Scientist: The target is the IrrE N-terminal-like domain-containing protein from Eubacteriales.

Target sequence: MTTTESLLDLIEQNNIEVYLGSMPAAKSASANIGDDYYIALDEQSLESTAEARCRLAHEAGHCITGSFYNLYAPLDRRSKHERRADKWAVKKLIPKDELETQLRQGLEPYELAEYFNVTENYIHKAIEFYFECGMS

Starting minibinder: VRLEMSGSSEEFLSAAQKLRKIIKKKPKKMDKEEIIELLKSNKIFGDFMSGIMENREEREKSKGKNGYSSQRERLLRLLGIDDDEQ

Backbone model:
């Protein structure tokens, strides 16, 4: 089972609905409304399968970890919500042991991005997350 | 019912503040249908909600066939999943 298939299975198991749309303000977004979870991807602005995989995993991270801002409460802690969603997505798309193996083989960031089918930005996030200390 | 969002762009955050002002004036939490209508009325969140509503209508019309919509096929292609046997 591929990583993408595993991600889609997890999304279905958690009753998260995914929709394609046109959203000028963002490449993706997600929401919790009642007991339901929704992800929207902007089909027009996503430029590659790698980017689409990263955005989907990121929004799934919001849904699964509950890292949302609540419209009934003051809108704060936004950077923590984004960091938690990215952390979850990195763990799903770029397993630490596999990343270490490829790093030991001397792969450059662009080669790692191809290997994992993610954006280079997500490779940089993964390295920061796994191997750099102390950001909250 | 609960209403929680993602999205950290200035447009999303500005839209969220406007919705929050409306929500705070309500004497009770809104039900799901009320929330959906509120989101549909907002310029930024309306696009998000249109995708949800279009997909639900498509699924209702296609009940009794294979149960999946053309949106699902487009999603799989976007993610690089080939159209293999199911």
């Amino acid at each position: 089972m591929t990583t993408t298939e595993s991600l889609l299975d997890l999304i279905e198991q958690n009753n998260i609905e995914v929709y394609l749309g046109s959203m000028p303000a963002a490449k993706s977004a997600s929401a919790n409304i009642g007991d339901d979870y929704y992800i929207a991807l902007d089909e027009q602005s996503l430029e590659s399968t790698a980017e689409a995989r990263c955005r989907l995993a990121h929004e799934a991270g919001h849904c699964i970890t509950g890292s949302f801002y609540n419209l009934y409460a003051p809108l704060d802690r936004r950077s923590k919500h984004e960091r938690r969603a990215d952390k979850w997505a990195v763990k799903k798309l770029i397993p630490k042991d596999e990343l270490e193996t490829q790093l030991r083989q001397g792969l450059e960031p662009y080669e790692l991005a191809e290997y994992f089918n993610v954006t280079e930005n997500y490779i940089h996030k993964a390295i920061e997350f796994y191997f750099e200390c102390g950001m909250s | 019912v609960r209403l929680e969002m993602s999205g950290s762009s200035e447009e999303f955050l500005s839209a969220a503040q406007k919705l929050r002002k409306i929500i705070k004036k309500k004497p009770k939490k809104m039900d799901k249908e009320e929330i959906i209508e509120l989101l549909k009325s907002n310029k930024i969140f309306g696009d998000f909600m249109s995708g949800i509503m279009e997909n639900r209508e498509e699924r209702e019309k296609s009940k009794g066939k294979n149960g999946y919509s053309s949106q699902r096929e487009r999603l799989l292609r976007l993610l690089g999943i080939d159209d293999d046997e199911q």

Everything said here about binding comes from computed structures and outcomes, not measurements.

Round one makes S8->H, F12->H and N55->G in the binder. On the target, S8 touches E82, F12 lies against A25, A26 and A29, and N55 meets Y19. How does predicted affinity respond?

Colleague: There is no discernible effect, so the start remains our working design. H8 hydrogen-bonds to the target's H58, E59 and E82, but H12 keeps only A26, and G55 hardly reaches Y19. Polar gains and packing losses may cancel.

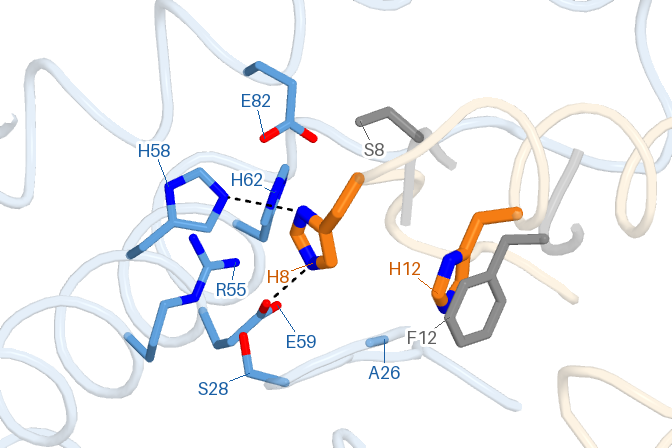
S8->H and F12->H near target A26, H58, E59 and E82, with old side chains gray, new ones orange and target residues blue. These views use one predicted model apiece and draw its polar contacts as dashes; the text follows the consensus of the predictions, so the two can differ.

Scientist: L75, in the binder's fourth helix, rests on target V18 and L20. Could L75->I cost some grip?

Colleague: Yes, the predicted grip loosens, and we keep leucine. Isoleucine retains both partners and adds target L8, so the contacts don't explain the loss.

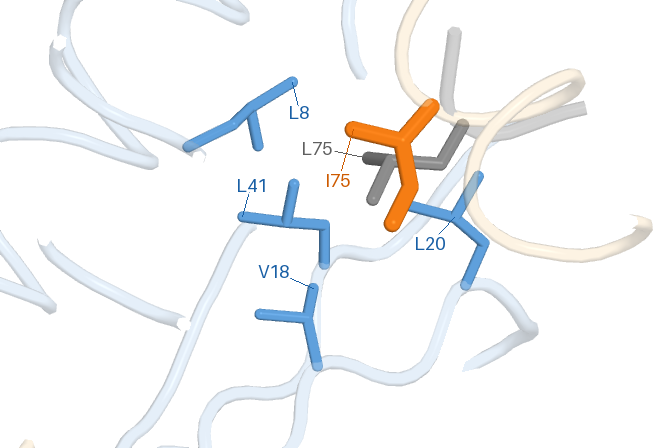
L75->I among target L8, V18, L20 and L41.

Scientist: The binder's strand residue M5 touches target A31, Y69 and L71 and pairs with Y69's backbone. Does M5->F gain or lose affinity?

Colleague: Neither; computed affinity is conserved, and M5 stays. The ring keeps those contacts and adds target I33, suggesting room for a larger hydrophobic group but little reward.

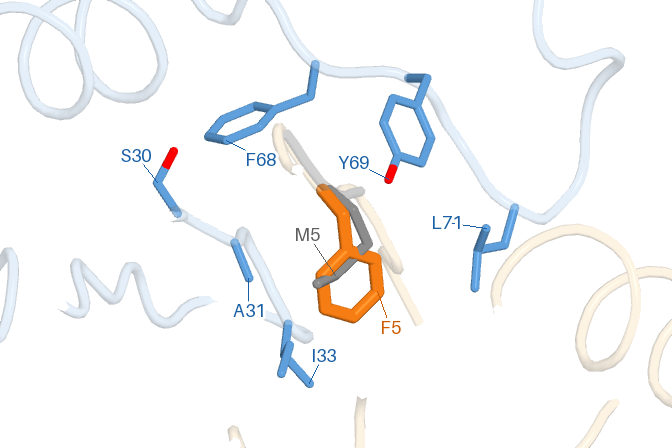
M5->F beside target A31, I33, Y69 and L71.

Scientist: Next come E4->Q, F12->L and R20->G. Binder E4 pairs with target N32's backbone and touches F68 and N70. F12 covers the target's alanines, and first-helix R20 lies along target L71, A73, P74 and L75, bonding to A73's backbone. Could these tighten the hold?

Colleague: No, a looser hold is predicted. Q4 loses N70, L12 keeps only A26, and G20 gives up nearly everything. Lost packing is a plausible cause, and glycine can destabilize a helix, but no substitution is isolated.

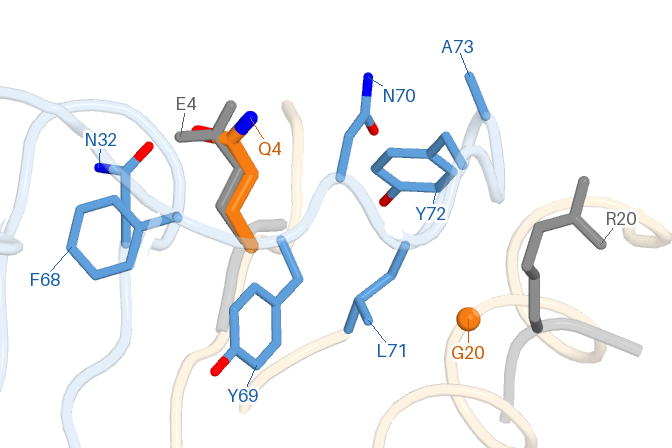
E4->Q and R20->G near target N32, F68, L71 and A73.

Scientist: Evaluate S6->T, R20->V and K32->L. Binder S6 hydrogen-bonds to target S30 and E59 and touches H62 and F68. R20 follows the L71 loop, while binder K32 touches target I33, salt-bridges to D36 and bonds to Y38.

Colleague: Predicted affinity decreases. T6 keeps its backbone pairing with S30 and trades E59 for E82, V20 reaches only L71 and Y72, and L32 cannot make lysine's polar bonds. Any of these could contribute.

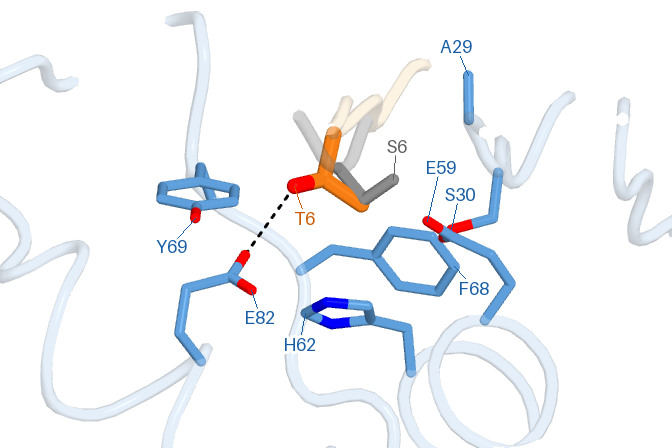
S6->T near target S30, E59, H62, F68 and E82.

Scientist: Now R20->K, F48->W and L75->I, with R20 and L75 placed as before. F48, in the binder's third helix, contacts target M23, A29, S30, A31, Y38 and A40. Could these weaken the grip?

Colleague: No, the modelled grip tightens, and all three enter the working design. W48 loses M23 but adds Y19 and I39, spreading across the target's strands. K20 only grazes N70, and I75 sits on L8 and V18. The broader ring is an attractive explanation, especially as L75->I alone fared worse, but this round cannot assign credit.

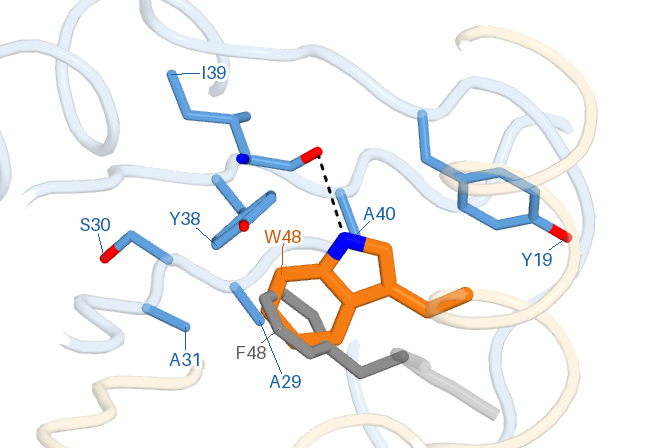
F48->W against target Y19, A29, A31, Y38, I39 and A40.

Scientist: Consider R2->L, W48->T and I52->Y. Binder R2 hydrogen-bonds to target N32 and G34, W48 covers that strand surface, and I52 touches target Y38. Is affinity gained or lost?

Colleague: It is lost, by a large predicted margin. L2 makes no hydrogen bonds, and T48 retains only Y19. Y52 spreads over E17, Y19, Y38, I39 and A40, bonding to the backbone of the last two, but apparently cannot make up for the losses.

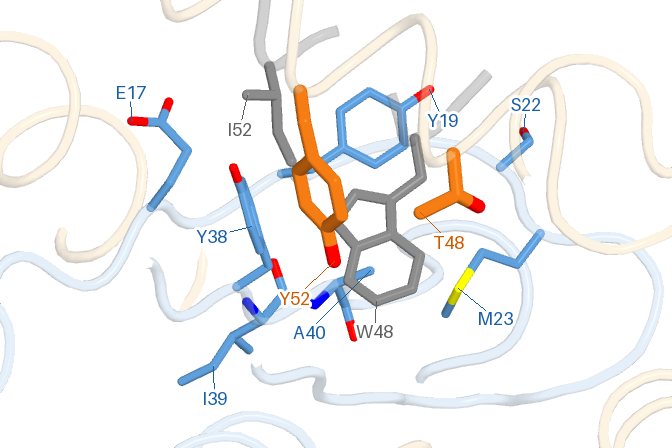
W48->T and I52->Y near target E17, Y19, Y38, I39 and A40.

Scientist: What about E4->L, W48->R and L76->Q? Binder E4 meets target N32 and F68, W48 sits on the strands, and L76 touches target L8. A tighter hold?

Colleague: No, the predicted hold is far looser, and the binder's placement is too uncertain to read contacts from. Putting charged or polar groups against the largely nonpolar partners of W48 and L76 may be responsible.

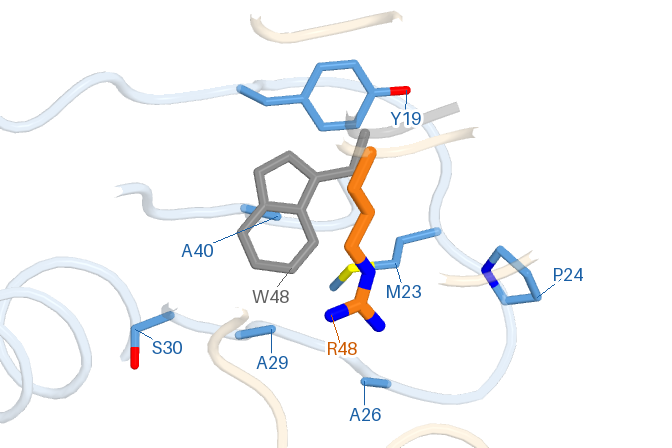
W48->R, with the variant laid onto the earlier design's pose, near target Y19, M23, A29 and A40.

Scientist: R72, in the binder's fourth helix, leans on target L8 and salt-bridges to D9 and E12. What does R72->M do to affinity?

Colleague: Computed affinity decreases. Methionine finds no lasting contact with the target. This acidic stretch of helix probably needs a positive partner, which a long neutral chain cannot supply.

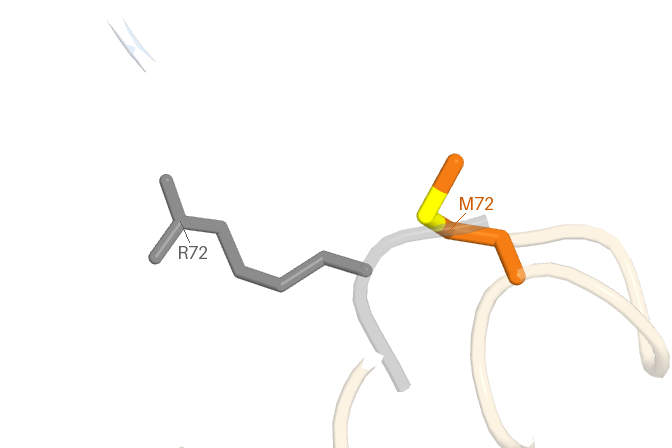
R72->M, with the old binder laid onto the new pose and no target residue close enough to draw.

Scientist: Then I36->L, R74->Y and G80->P. These binder residues only brush the target: I36 at I33 and Y38, R74 at L20, and G80 at T49. Could the changes cost grip?

Colleague: Yes, the predicted grip loosens. L36 settles on I33, Y74 meets Y19 and L20 and bonds to L20's backbone, and P80 stays marginal. Elsewhere, binder L78 loses target A52 and binder Y68 loses target E12, so the local gains may come with an unhelpful shift.

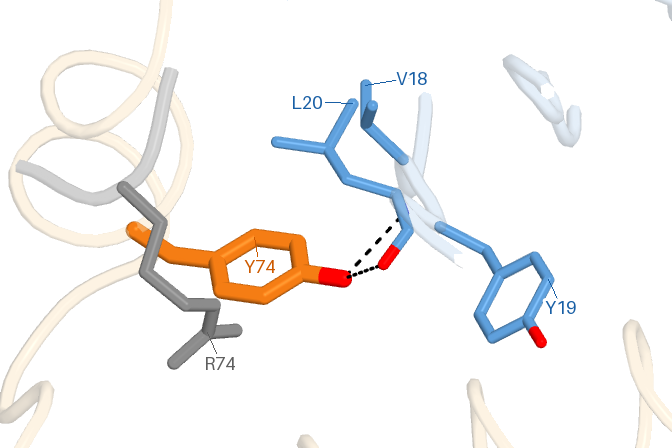
R74->Y beside target V18, Y19 and L20.

Scientist: Take S6->T, G7->S and Y68->F. Binder S6 now pairs with target S30, bonds to H62 and touches F68. G7 skims target S28, A29 and Y69, and the binder's Y68 rests on target E12 and N15. Does affinity rise or fall?

Colleague: It rises in the prediction, and all three are carried forward. T6 keeps the S30 pairing and bonds to target Y69's backbone. S7 bonds to S28's backbone and to Y69, and sits against A29. Binder F68 keeps tyrosine's partners. Better anchoring at the strand's end may explain it, though S6->T also appeared in a losing combination and nothing is isolated.

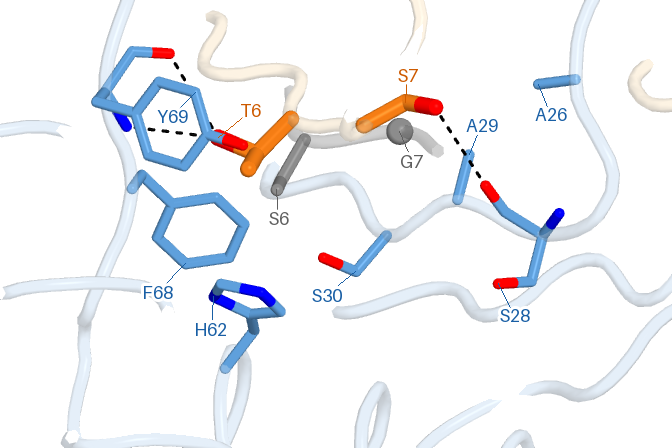
S6->T and G7->S among target S28, A29, S30, H62, F68 and Y69.

Scientist: Next are I35->V, R59->A and R72->K. Binder I35 touches target I33, third-helix R59 salt-bridges to target E17, and R72 engages L8, D9 and E12. Could they strengthen the hold?

Colleague: No, the modelled hold is weaker. V35 keeps I33, but A59 leaves E17, and K72 retains only the bridge to E12. The lost charge pairs are the likeliest cause, though their shares are unclear.

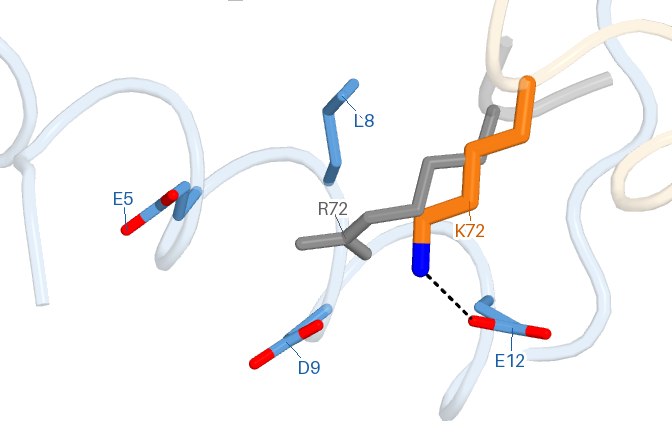
R72->K near target E5, L8, D9 and E12.

Scientist: Evaluate R59->K alone, at the binder's salt bridge to target E17.

Colleague: Predicted affinity decreases. Lysine keeps the charge yet makes no stable target contact. Arginine's reach and its broad guanidinium group, well suited to a carboxylate, seem to matter here.

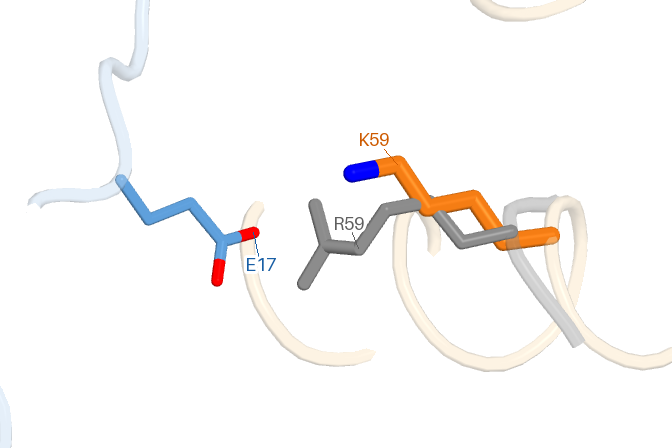
R59->K near target E17.

Scientist: Now S8->I, W48->E and G80->L. Binder S8 grazes target Y69 and G80 grazes T49, while W48 covers the strand surface and again touches M23. Could these loosen the grip?

Colleague: Yes, the predicted grip is far weaker, with no reliable pose to inspect. Burying glutamate against a mostly hydrophobic patch would be costly, although the other substitutions may contribute.

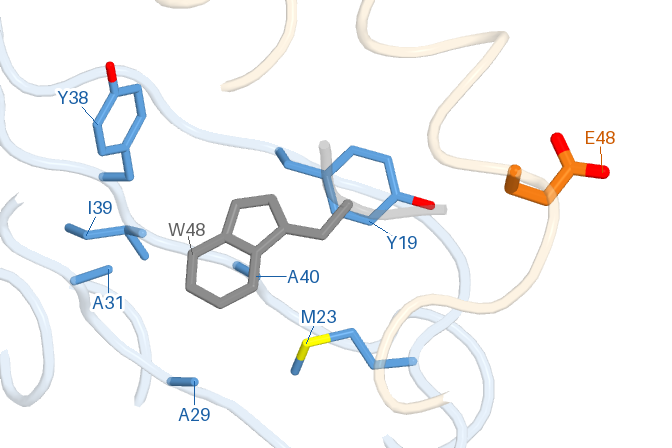
W48->E, with the variant laid onto the earlier design's pose, near target Y19, M23, A31, Y38 and A40.

Scientist: G51, a helical turn from W48 in the binder, hardly reaches target Y19. Does G51->S gain or lose affinity?

Colleague: It gains computed affinity and joins the working design. Serine rests against Y19, probably filling a small gap, and replacing glycine may also steady the helix.

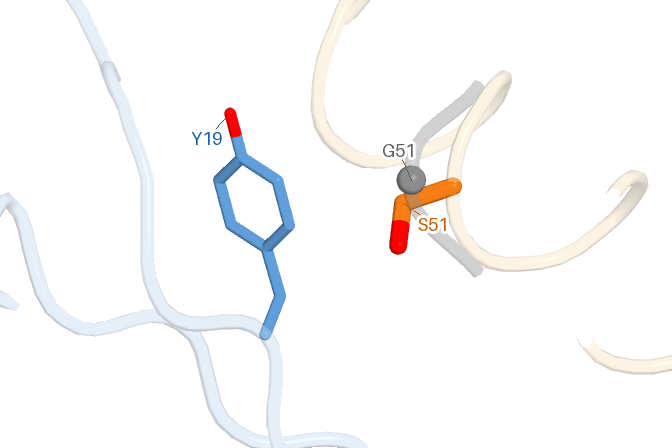
G51->S beside target Y19.

Scientist: Consider F68->K, L78->M and Q86->G. Binder F68 touches target E12 and N15, L78 lies on target L20, L46 and A52, and terminal Q86 brushes target E5. Could the hold tighten?

Colleague: No, the predicted hold stays similar, and the working design stands. K68 keeps E12 and hydrogen-bonds to N15, M78 exchanges L46 for L41, and G86 makes no lasting contact. These look like even trades, though opposing effects could be hidden.

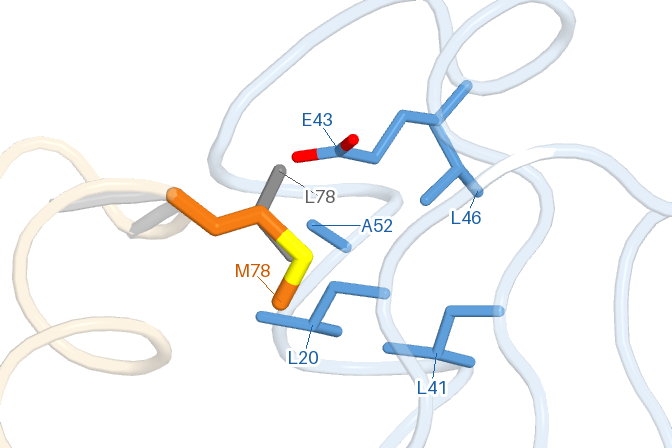
L78->M among target L20, L41, L46 and A52.

Scientist: Binder W48 contacts target Y19, M23, A29, S30, A31, Y38, I39 and A40. What is the effect of W48->F alone?

Colleague: Predicted affinity falls sharply. Phenylalanine keeps only M23 and A40, although it reached more in the starting design. This isolates the position: in this background, tryptophan's larger ring appears necessary to span the patch, which supports its role in the earlier gain.

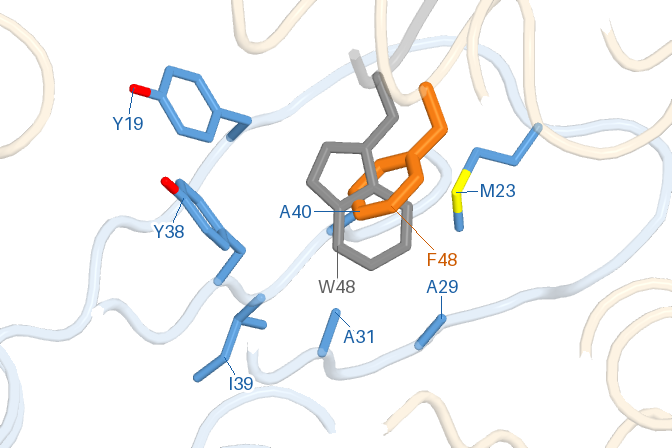
W48->F near target Y19, M23, A29, A31, Y38, I39 and A40.

Scientist: Which design is best overall?

Colleague: The one carrying S6->T, G7->S, R20->K, F48->W, G51->S, Y68->F and L75->I. Its interface is confidently modelled, and it is predicted to bind far better than the start.

Final sequence: VRLEMTSSSEEFLSAAQKLKKIIKKKPKKMDKEEIIELLKSNKIFGDWMSSIMENREEREKSKGKNGFSSQRERILRLLGIDDDEQ

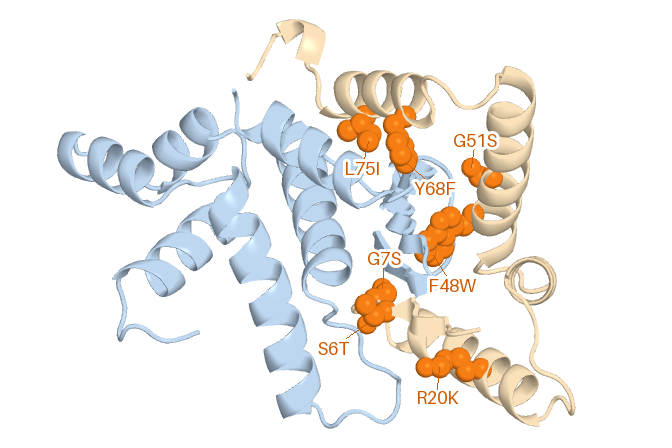
The whole final complex, with the target pale blue, the binder pale orange and side chains that differ from the start as orange spheres.

Scientist: So what does this target want from a binder?

Colleague: The predictions favor tryptophan at binder position 48, spanning the target's strands around A31, Y38 and A40, with serine at 51 against target Y19. They favor arginine at 59 for target E17 and at 72 for target D9 and E12.

The best model also pairs the backbone of binder residues 4 and 6 with target N32 and S30, with small polar side chains at 6 and 7. Hydrophobic residues at binder 75, 76, 78 and 79 cover the target patch formed by L8, V18, L20 and A52, though that evidence is less direct. Binder positions 5 and 68 appear more forgiving.

The predictions argue against smaller or charged residues at 48, lysine at 59 and removing the charge at 72. They also caution against trusting added contacts alone, since several variants make new ones without any expected gain in affinity.